Student: The target is small ribosomal subunit protein bS6c from Florideophyceae, possibly just one domain of it: MFLNTYEIVYILRPNTTEKVNLEIVSEYKNLIKKNGGYDICVQHRGRRHLSYNIKQYYDAIYVQMTFKGNGQMIGMIEKSMKFNEYIIRYLTTRQDKVIEPTITV

The starting nanobody, numbered sequentially along its chain, is: EVQLVESGGGVVQPGGSLRLSCAASGSNSITLSSAWYRQAPGKQRELVALISMFGSTYSADSVKGRFTISRVNAKDTVYLQMNSLRPEDTALYYCYMEIFEGGEDYDYWGQGTLVTVSS

Predicted structure:
Amino acid sequence: MFLNTYEIVYILRPNTTEKVNLEIVSEYKNLIKKNGGYDICVQHRGRRHLSYNIKQYYDAIYVQMTFKGNGQMIGMIEKSMKFNEYIIRYLTTRQDKVIEPTITV
Amino acid sequence: EVQLVESGGGVVQPGGSLRLSCAASGSNSITLSSAWYRQAPGKQRELVALISMFGSTYSADSVKGRFTISRVNAKDTVYLQMNSLRPEDTALYYCYMEIFEGGEDYDYWGQGTLVTVSS
Repeated sequence: MFLNTYEIVYILRPNTTEKVNLEIVSEYKNLIKKNGGYDICVQHRGRRHLSYNIKQYYDAIYVQMTFKGNGQMIGMIEKSMKFNEYIIRYLTTRQDKVIEPTITV
Repeated sequence: EVQLVESGGGVVQPGGSLRLSCAASGSNSITLSSAWYRQAPGKQRELVALISMFGSTYSADSVKGRFTISRVNAKDTVYLQMNSLRPEDTALYYCYMEIFEGGEDYDYWGQGTLVTVSS
């Protein structure tokens, strides 16, 4: 079974507390762990000005998360983020495609 | 720098109980999630139980109902209560903590404590 490296950049409402932000980020890390994902790295990018307003916000708290996982994990995370009232936007990208060499017997 | 120190491992008969403990030492910081993983010889390390920053708990299906993770005040110590132990629970058990320090998340692992379940 091949796992790919995924990156999810997501932005949080600017009016949340640090503890709430940490809990939200930790919940998504825990979802990955529970489903067998690994090599989870989070970078807290901090508050940043948006180049244009999104949902009436002109700044937001940026989080960048990378991990080893699969498409099923991405589907679960994105479904959860879609319905999370604290998340303004998210974008998932696949960093690498792992191609296993053909092994001749 | 944070160090995790596990204790409580040992040899126990099937059906017995053990309580693992894990204490964090080091700088003042915020503990996010804590967990116990295990690795049996020749197998991959697997998540056994996890306690979230909010205190919600999770246990793997293989140990659900038998193992309970908990955390004591100040979030410096995490426990794994292991009941109704079976031979297949024999493994090296690792404490794991996510700690927020200096604006970043850090993952810390203990050295492991051996649990052997045998007659």

Tutor: Every structure and effect here is predicted, and none rests on a binding measurement.

Student: Any binding penalty from making Leu32Ser, Ser52Thr, Phe54Tyr and Phe100Val together in the binder?

Tutor: Yes, a large predicted penalty. Originally, Leu32 in CDR1 and Phe100 in CDR3 both rest against target Leu22, with Phe100 also reaching target His44. In CDR2, Phe54 lies on target Glu23 and Ser52 grazes target Asn30. The variant has no reliable pose. Shrinking two hydrophobic side chains may uncover that leucine, but no single mutation can be blamed.

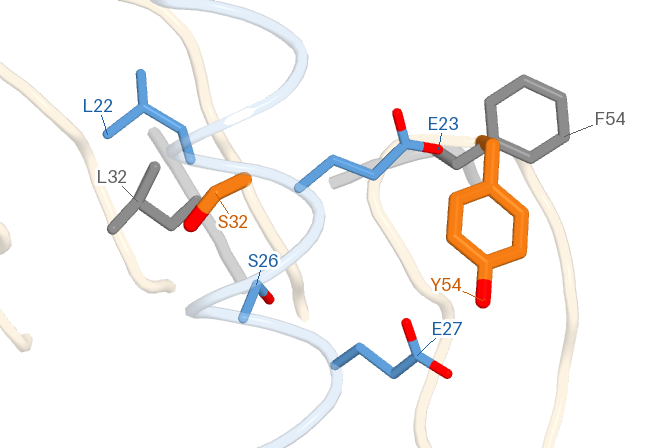
Phe54Tyr and Leu32Ser near target Leu22 and Glu23, with old side chains gray, new ones orange and target residues blue. Throughout, dashed lines are the polar contacts of just the one model drawn; the discussion ignores those that don't recur across predictions.

Student: Say we engineer in Leu50Val, Ser52Asn, Glu98Ser and Asp107Ser. Gain, loss, or no real change?

Tutor: A large predicted loss. In the starting design, Leu50 of CDR2 sits against target Asn30. In CDR3, Glu98 forms salt bridges with target Lys29 and Lys33, and Asp107 with Lys29. Serines cannot supply that charge, which may be why no convincing complex emerges, though the CDR2 mutations could also contribute.

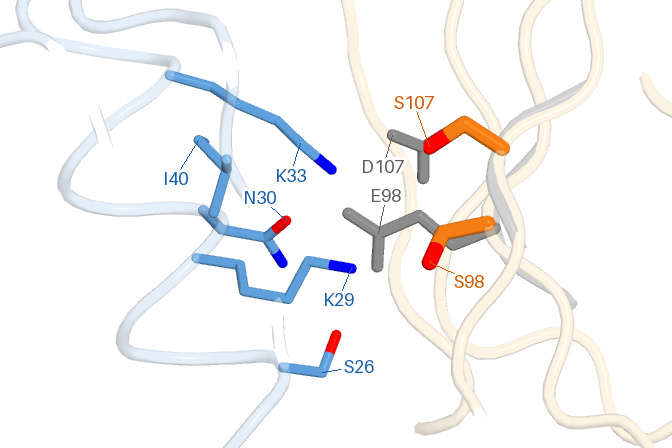
Glu98Ser and Asp107Ser laid onto the earlier pose, near target Lys29 and Lys33.

Student: Is Ser33Lys an upgrade?

Tutor: No, a steep predicted downgrade. Ser33 in CDR1 hydrogen-bonds to target Asn30, and with lysine the binder's placement becomes uncertain. A long, positive side chain probably fits badly here, close to the target's own lysines.

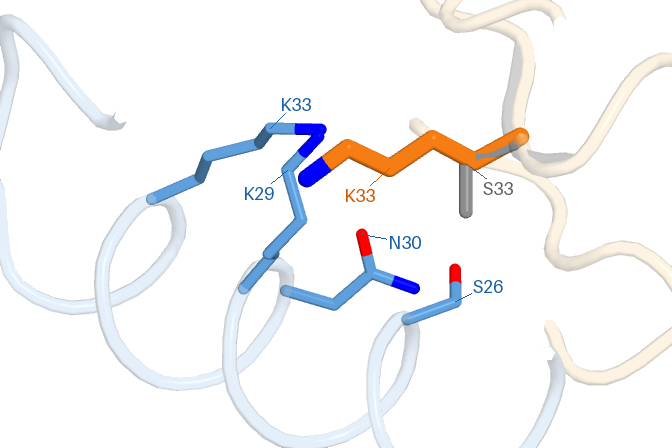
Ser33Lys laid onto the earlier pose, near target Lys29, Asn30 and Lys33.

Student: Gain, loss or no change from Met53Glu?

Tutor: A large loss in the model. Met53 in CDR2 lies across target Lys19, Leu22 and Glu23, while the variant yields no dependable pose. Methionine's flexible, nonpolar chain likely suits the leucine and its neighbors' carbon stems better than a polar group does, especially an acid beside Glu23.

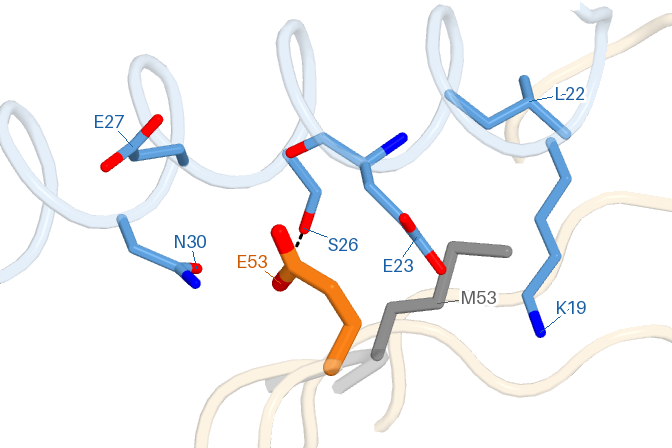
Met53Glu near target Lys19, Leu22 and Glu23.

Student: Briefly: Met53Gln, Glu98Tyr, Asp105Tyr and Asp107Tyr, and binding?

Tutor: They are predicted to impair it severely. All three CDR3 acids form salt bridges with target Lys29, and Asp105 also hydrogen-bonds to target His44. Tyrosines trade those charges for bulk, while glutamine makes binder position 53 polar. Any of this could explain the lack of a trustworthy pose.

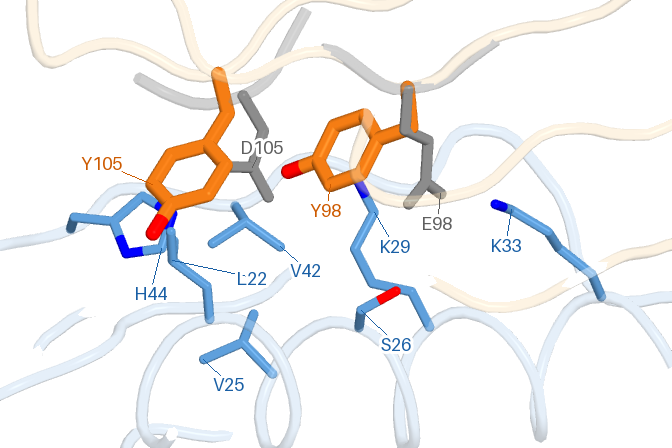
Glu98Tyr and Asp105Tyr laid onto the earlier pose, near target Lys29, Lys33 and His44.

Student: Any binding penalty from Gly103Asp?

Tutor: Yes, a predicted penalty. Gly103 in CDR3 only brushes target His44, yet the variant has no well-defined pose. So faint a contact doesn't explain the result.

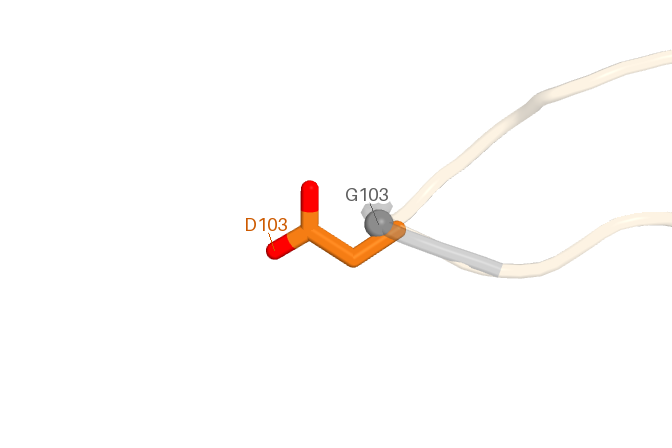
Gly103Asp, with no target residue close enough to be drawn.

Student: Say we introduce Leu50Ile, Gly103Ala, Asp105Ser and Asp107His. Gain, loss, or no real change?

Tutor: A large computed loss, so the starting design remains the running best. The variant cannot be placed with confidence. It gives up two acids that pair with target Lys29, a plausible cause, but it also reshapes side chains next to target Asn30 and His44.

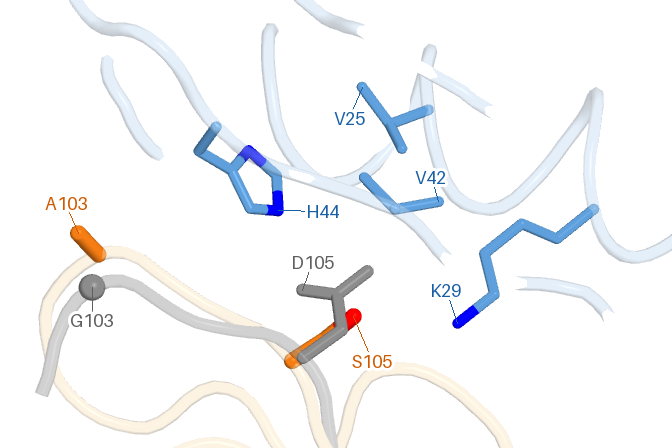
Asp105Ser and Gly103Ala laid onto the earlier pose, near target Lys29, Val42 and His44.

Student: Is Tyr58Trp an upgrade?

Tutor: Yes, a predicted upgrade, and it becomes the running best. Tyr58 in CDR2 leans on target Lys34, and tryptophan keeps that partner. Its broader ring probably covers more of the lysine's carbon chain.

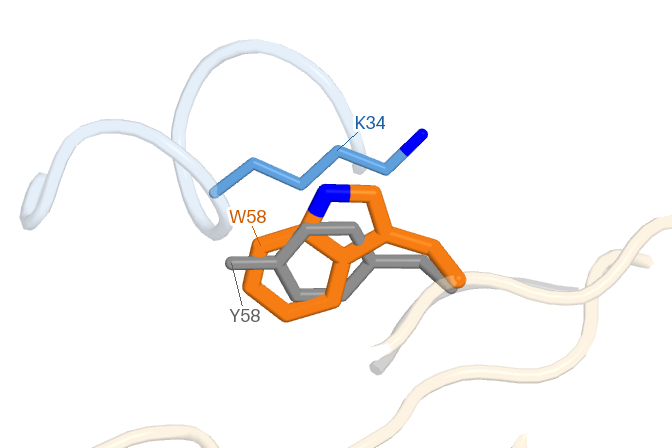
Tyr58Trp beside target Lys34.

Student: Gain, loss or no change from Phe54Lys?

Tutor: A predicted gain, carried forward along with Trp58. In the design it is made from, Phe54 touches target Lys19 and Glu23, whereas Lys54 touches only Glu23. A positive side chain plausibly suits that acidic neighbor, although no salt bridge appears.

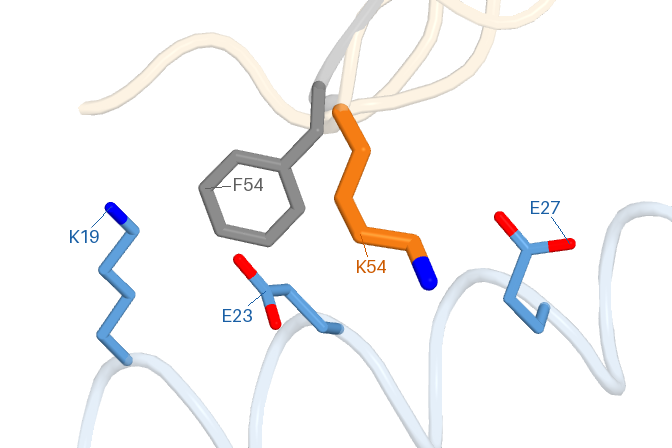
Phe54Lys near target Lys19, Glu23 and Glu27.

Student: Briefly: Tyr96Ser, Glu98Asp, Glu101Arg and Gly103Glu, and binding?

Tutor: They improve predicted binding, and all four CDR3 mutations join the running best. Ser96 gives up the tyrosine's contact with target Lys33. The shorter Asp98 keeps the salt bridge to target Lys29 but not to Lys33, which binder Asp107 now picks up. Position 101 makes no lasting contact before or after.

Glu103 forms a backbone-to-backbone hydrogen bond with target His44, and binder Asp105 gains another with target Val42, also nestling against it. The loop seems to settle along the edge of the target's strand, though no one mutation can take the credit.

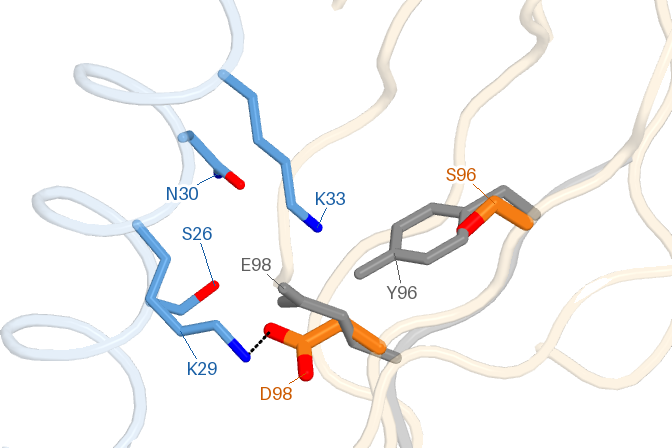
Glu98Asp and Tyr96Ser near target Lys29 and Lys33.

Student: Any binding penalty from Asp98Gln?

Tutor: Yes, a heavy one in the prediction. Glutamine still lies against target Lys29 but cannot form the salt bridge. Binder Asp105 also loses its backbone bond to target Val42 and its packing against His44. That suggests the charge pair helps hold the rest of the loop in place.

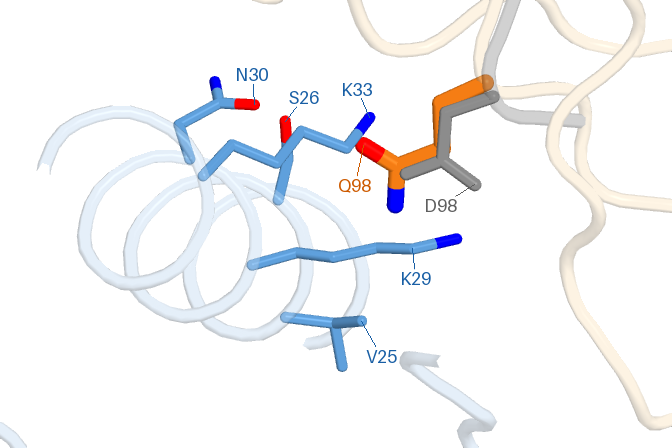
Asp98Gln near target Lys29 and Lys33.

Student: Say we make Lys54Asn, Trp58Asp, Phe100Pro and Glu104Arg. Gain, loss, or no real change?

Tutor: A predicted loss. Asp58 adds a salt bridge to target Lys34, and Arg104 settles against target Gln43, which the glutamate only skimmed. But Asn54 hardly reaches target Glu23, and Pro100 keeps only Leu22 of the phenylalanine's target partners, Glu18, Leu22 and His44. Binder Met53 shifts from target Leu22 to Lys19, and framework Leu47 leaves target Lys33. The lost packing may outweigh the new contacts.

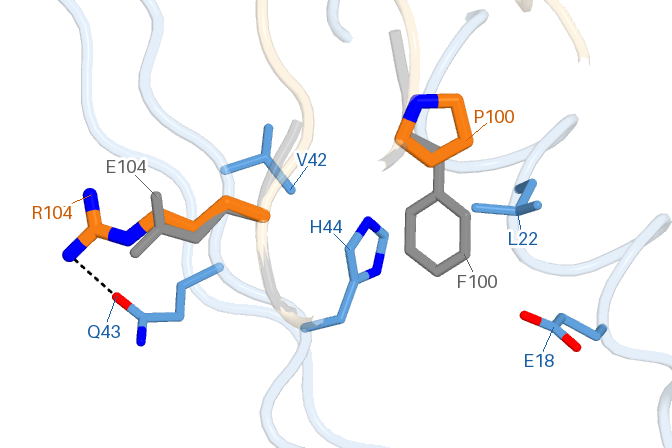
Glu104Arg and Phe100Pro near target Glu18, Leu22, Gln43 and His44.

Student: Is Trp58Gln an upgrade?

Tutor: No, a downgrade in the model. Glutamine stays against target Lys34 and even adds a hydrogen bond to it, but binder Leu47 again loses touch with target Lys33. A broad aromatic face appears to be worth more here than a polar bond, which water can also offer an exposed lysine.

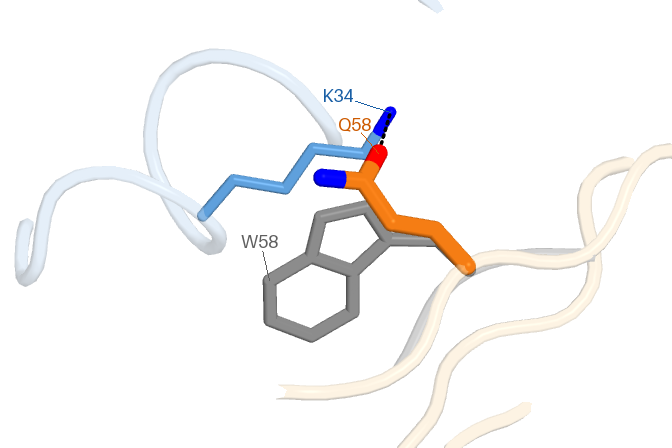
Trp58Gln beside target Lys34.

Student: Gain, loss or no change from Asp98Tyr?

Tutor: A large predicted loss, with no credible pose. Tyrosine replaces the acid that pairs with target Lys29 with a bulky, neutral ring. As with glutamine, the missing charge is a likely cause.

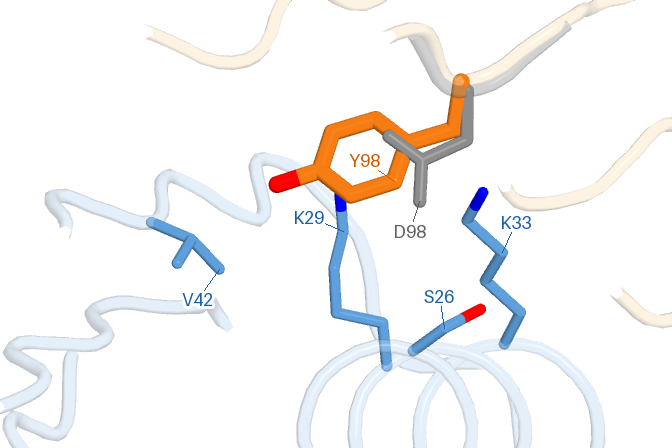
Asp98Tyr laid onto the earlier pose, near target Lys29 and Lys33.

Student: Briefly: Asp105Asn and binding?

Tutor: No real effect is predicted, so the running best keeps Asp105. Asparagine retains the backbone bond and packing with target Val42 and the hydrogen bond to target His44, though it no longer packs against the histidine. Binder Leu32 gains contact with target Ser26, and binder Glu104 with target Gln43. In this version of the loop, hydrogen bonding at position 105 seems to matter more than charge.

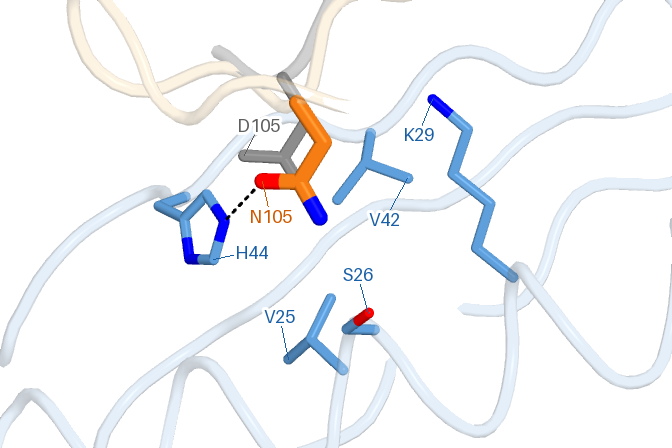
Asp105Asn near target Lys29, Val42 and His44.

Student: Any binding penalty from Ser33Leu, Leu50Arg, Glu104Asp and Asp105Gly?

Tutor: Yes, a large computed penalty, and the pose becomes unreliable. Ser33 and Leu50 both meet target Asn30, where larger replacements may crowd the helix. Glu104 only skims the target's strand, but glycine at 105 removes the side chain that meets target Val42 and His44. Their separate effects can't be untangled.

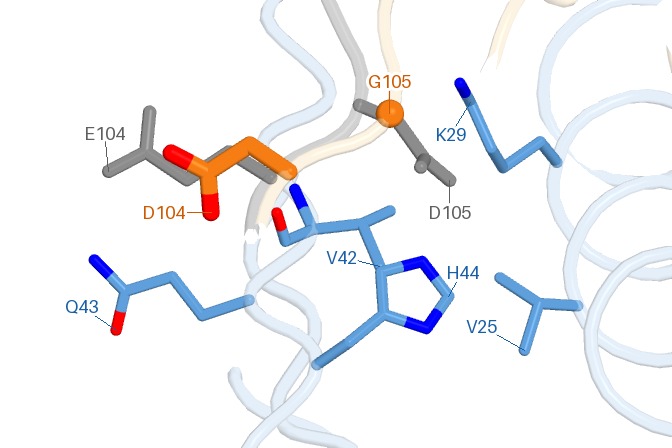
Asp105Gly and Glu104Asp near target Val42, Gln43 and His44.

Student: Which design is best overall?

Tutor: The one carrying Phe54Lys, Tyr58Trp, Tyr96Ser, Glu98Asp, Glu101Arg and Gly103Glu. It has a confidently modelled interface and is predicted to bind far better than the start.

Its sequence is: EVQLVESGGGVVQPGGSLRLSCAASGSNSITLSSAWYRQAPGKQRELVALISMKGSTWSADSVKGRFTISRVNAKDTVYLQMNSLRPEDTALYYCSMDIFRGEEDYDYWGQGTLVTVSS

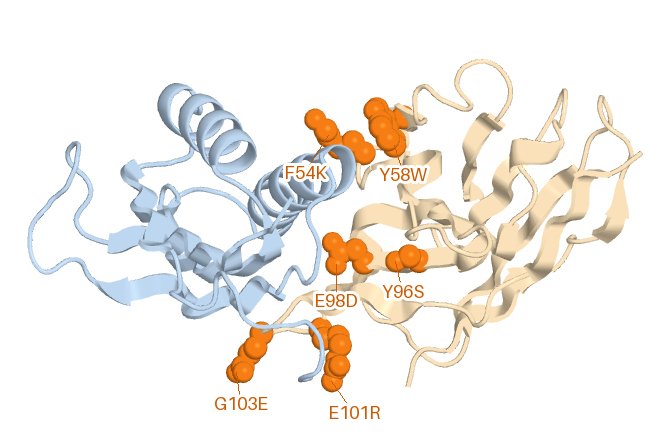
The whole final complex, with the target pale blue, the binder pale orange and side chains that differ from the start as orange spheres.

Student: What does this target want from a binder?

Tutor: The predictions favor acids facing the target's helical lysines, above all at binder position 98 opposite Lys29, with binder Asp107 meeting Lys33. They favor a broad aromatic at 58 against target Lys34, with framework Leu47 alongside, and lysine at 54 by target Glu23.

The best design covers target Leu22 with hydrophobic Leu32, Met53 and Phe100, and meets target Asn30 with small, polar Ser33 and nonpolar Leu50. Binder positions 103 and 105 make backbone bonds to target His44 and Val42, with either aspartate or asparagine serving at 105.

The predictions argue against a neutral residue at 98, lysine at 33, glutamate at 53, aspartate at 103 in the starting loop, and trading the ring at 58 for a polar contact. Smaller side chains around target Leu22 also look risky, although that evidence comes only from combined mutations.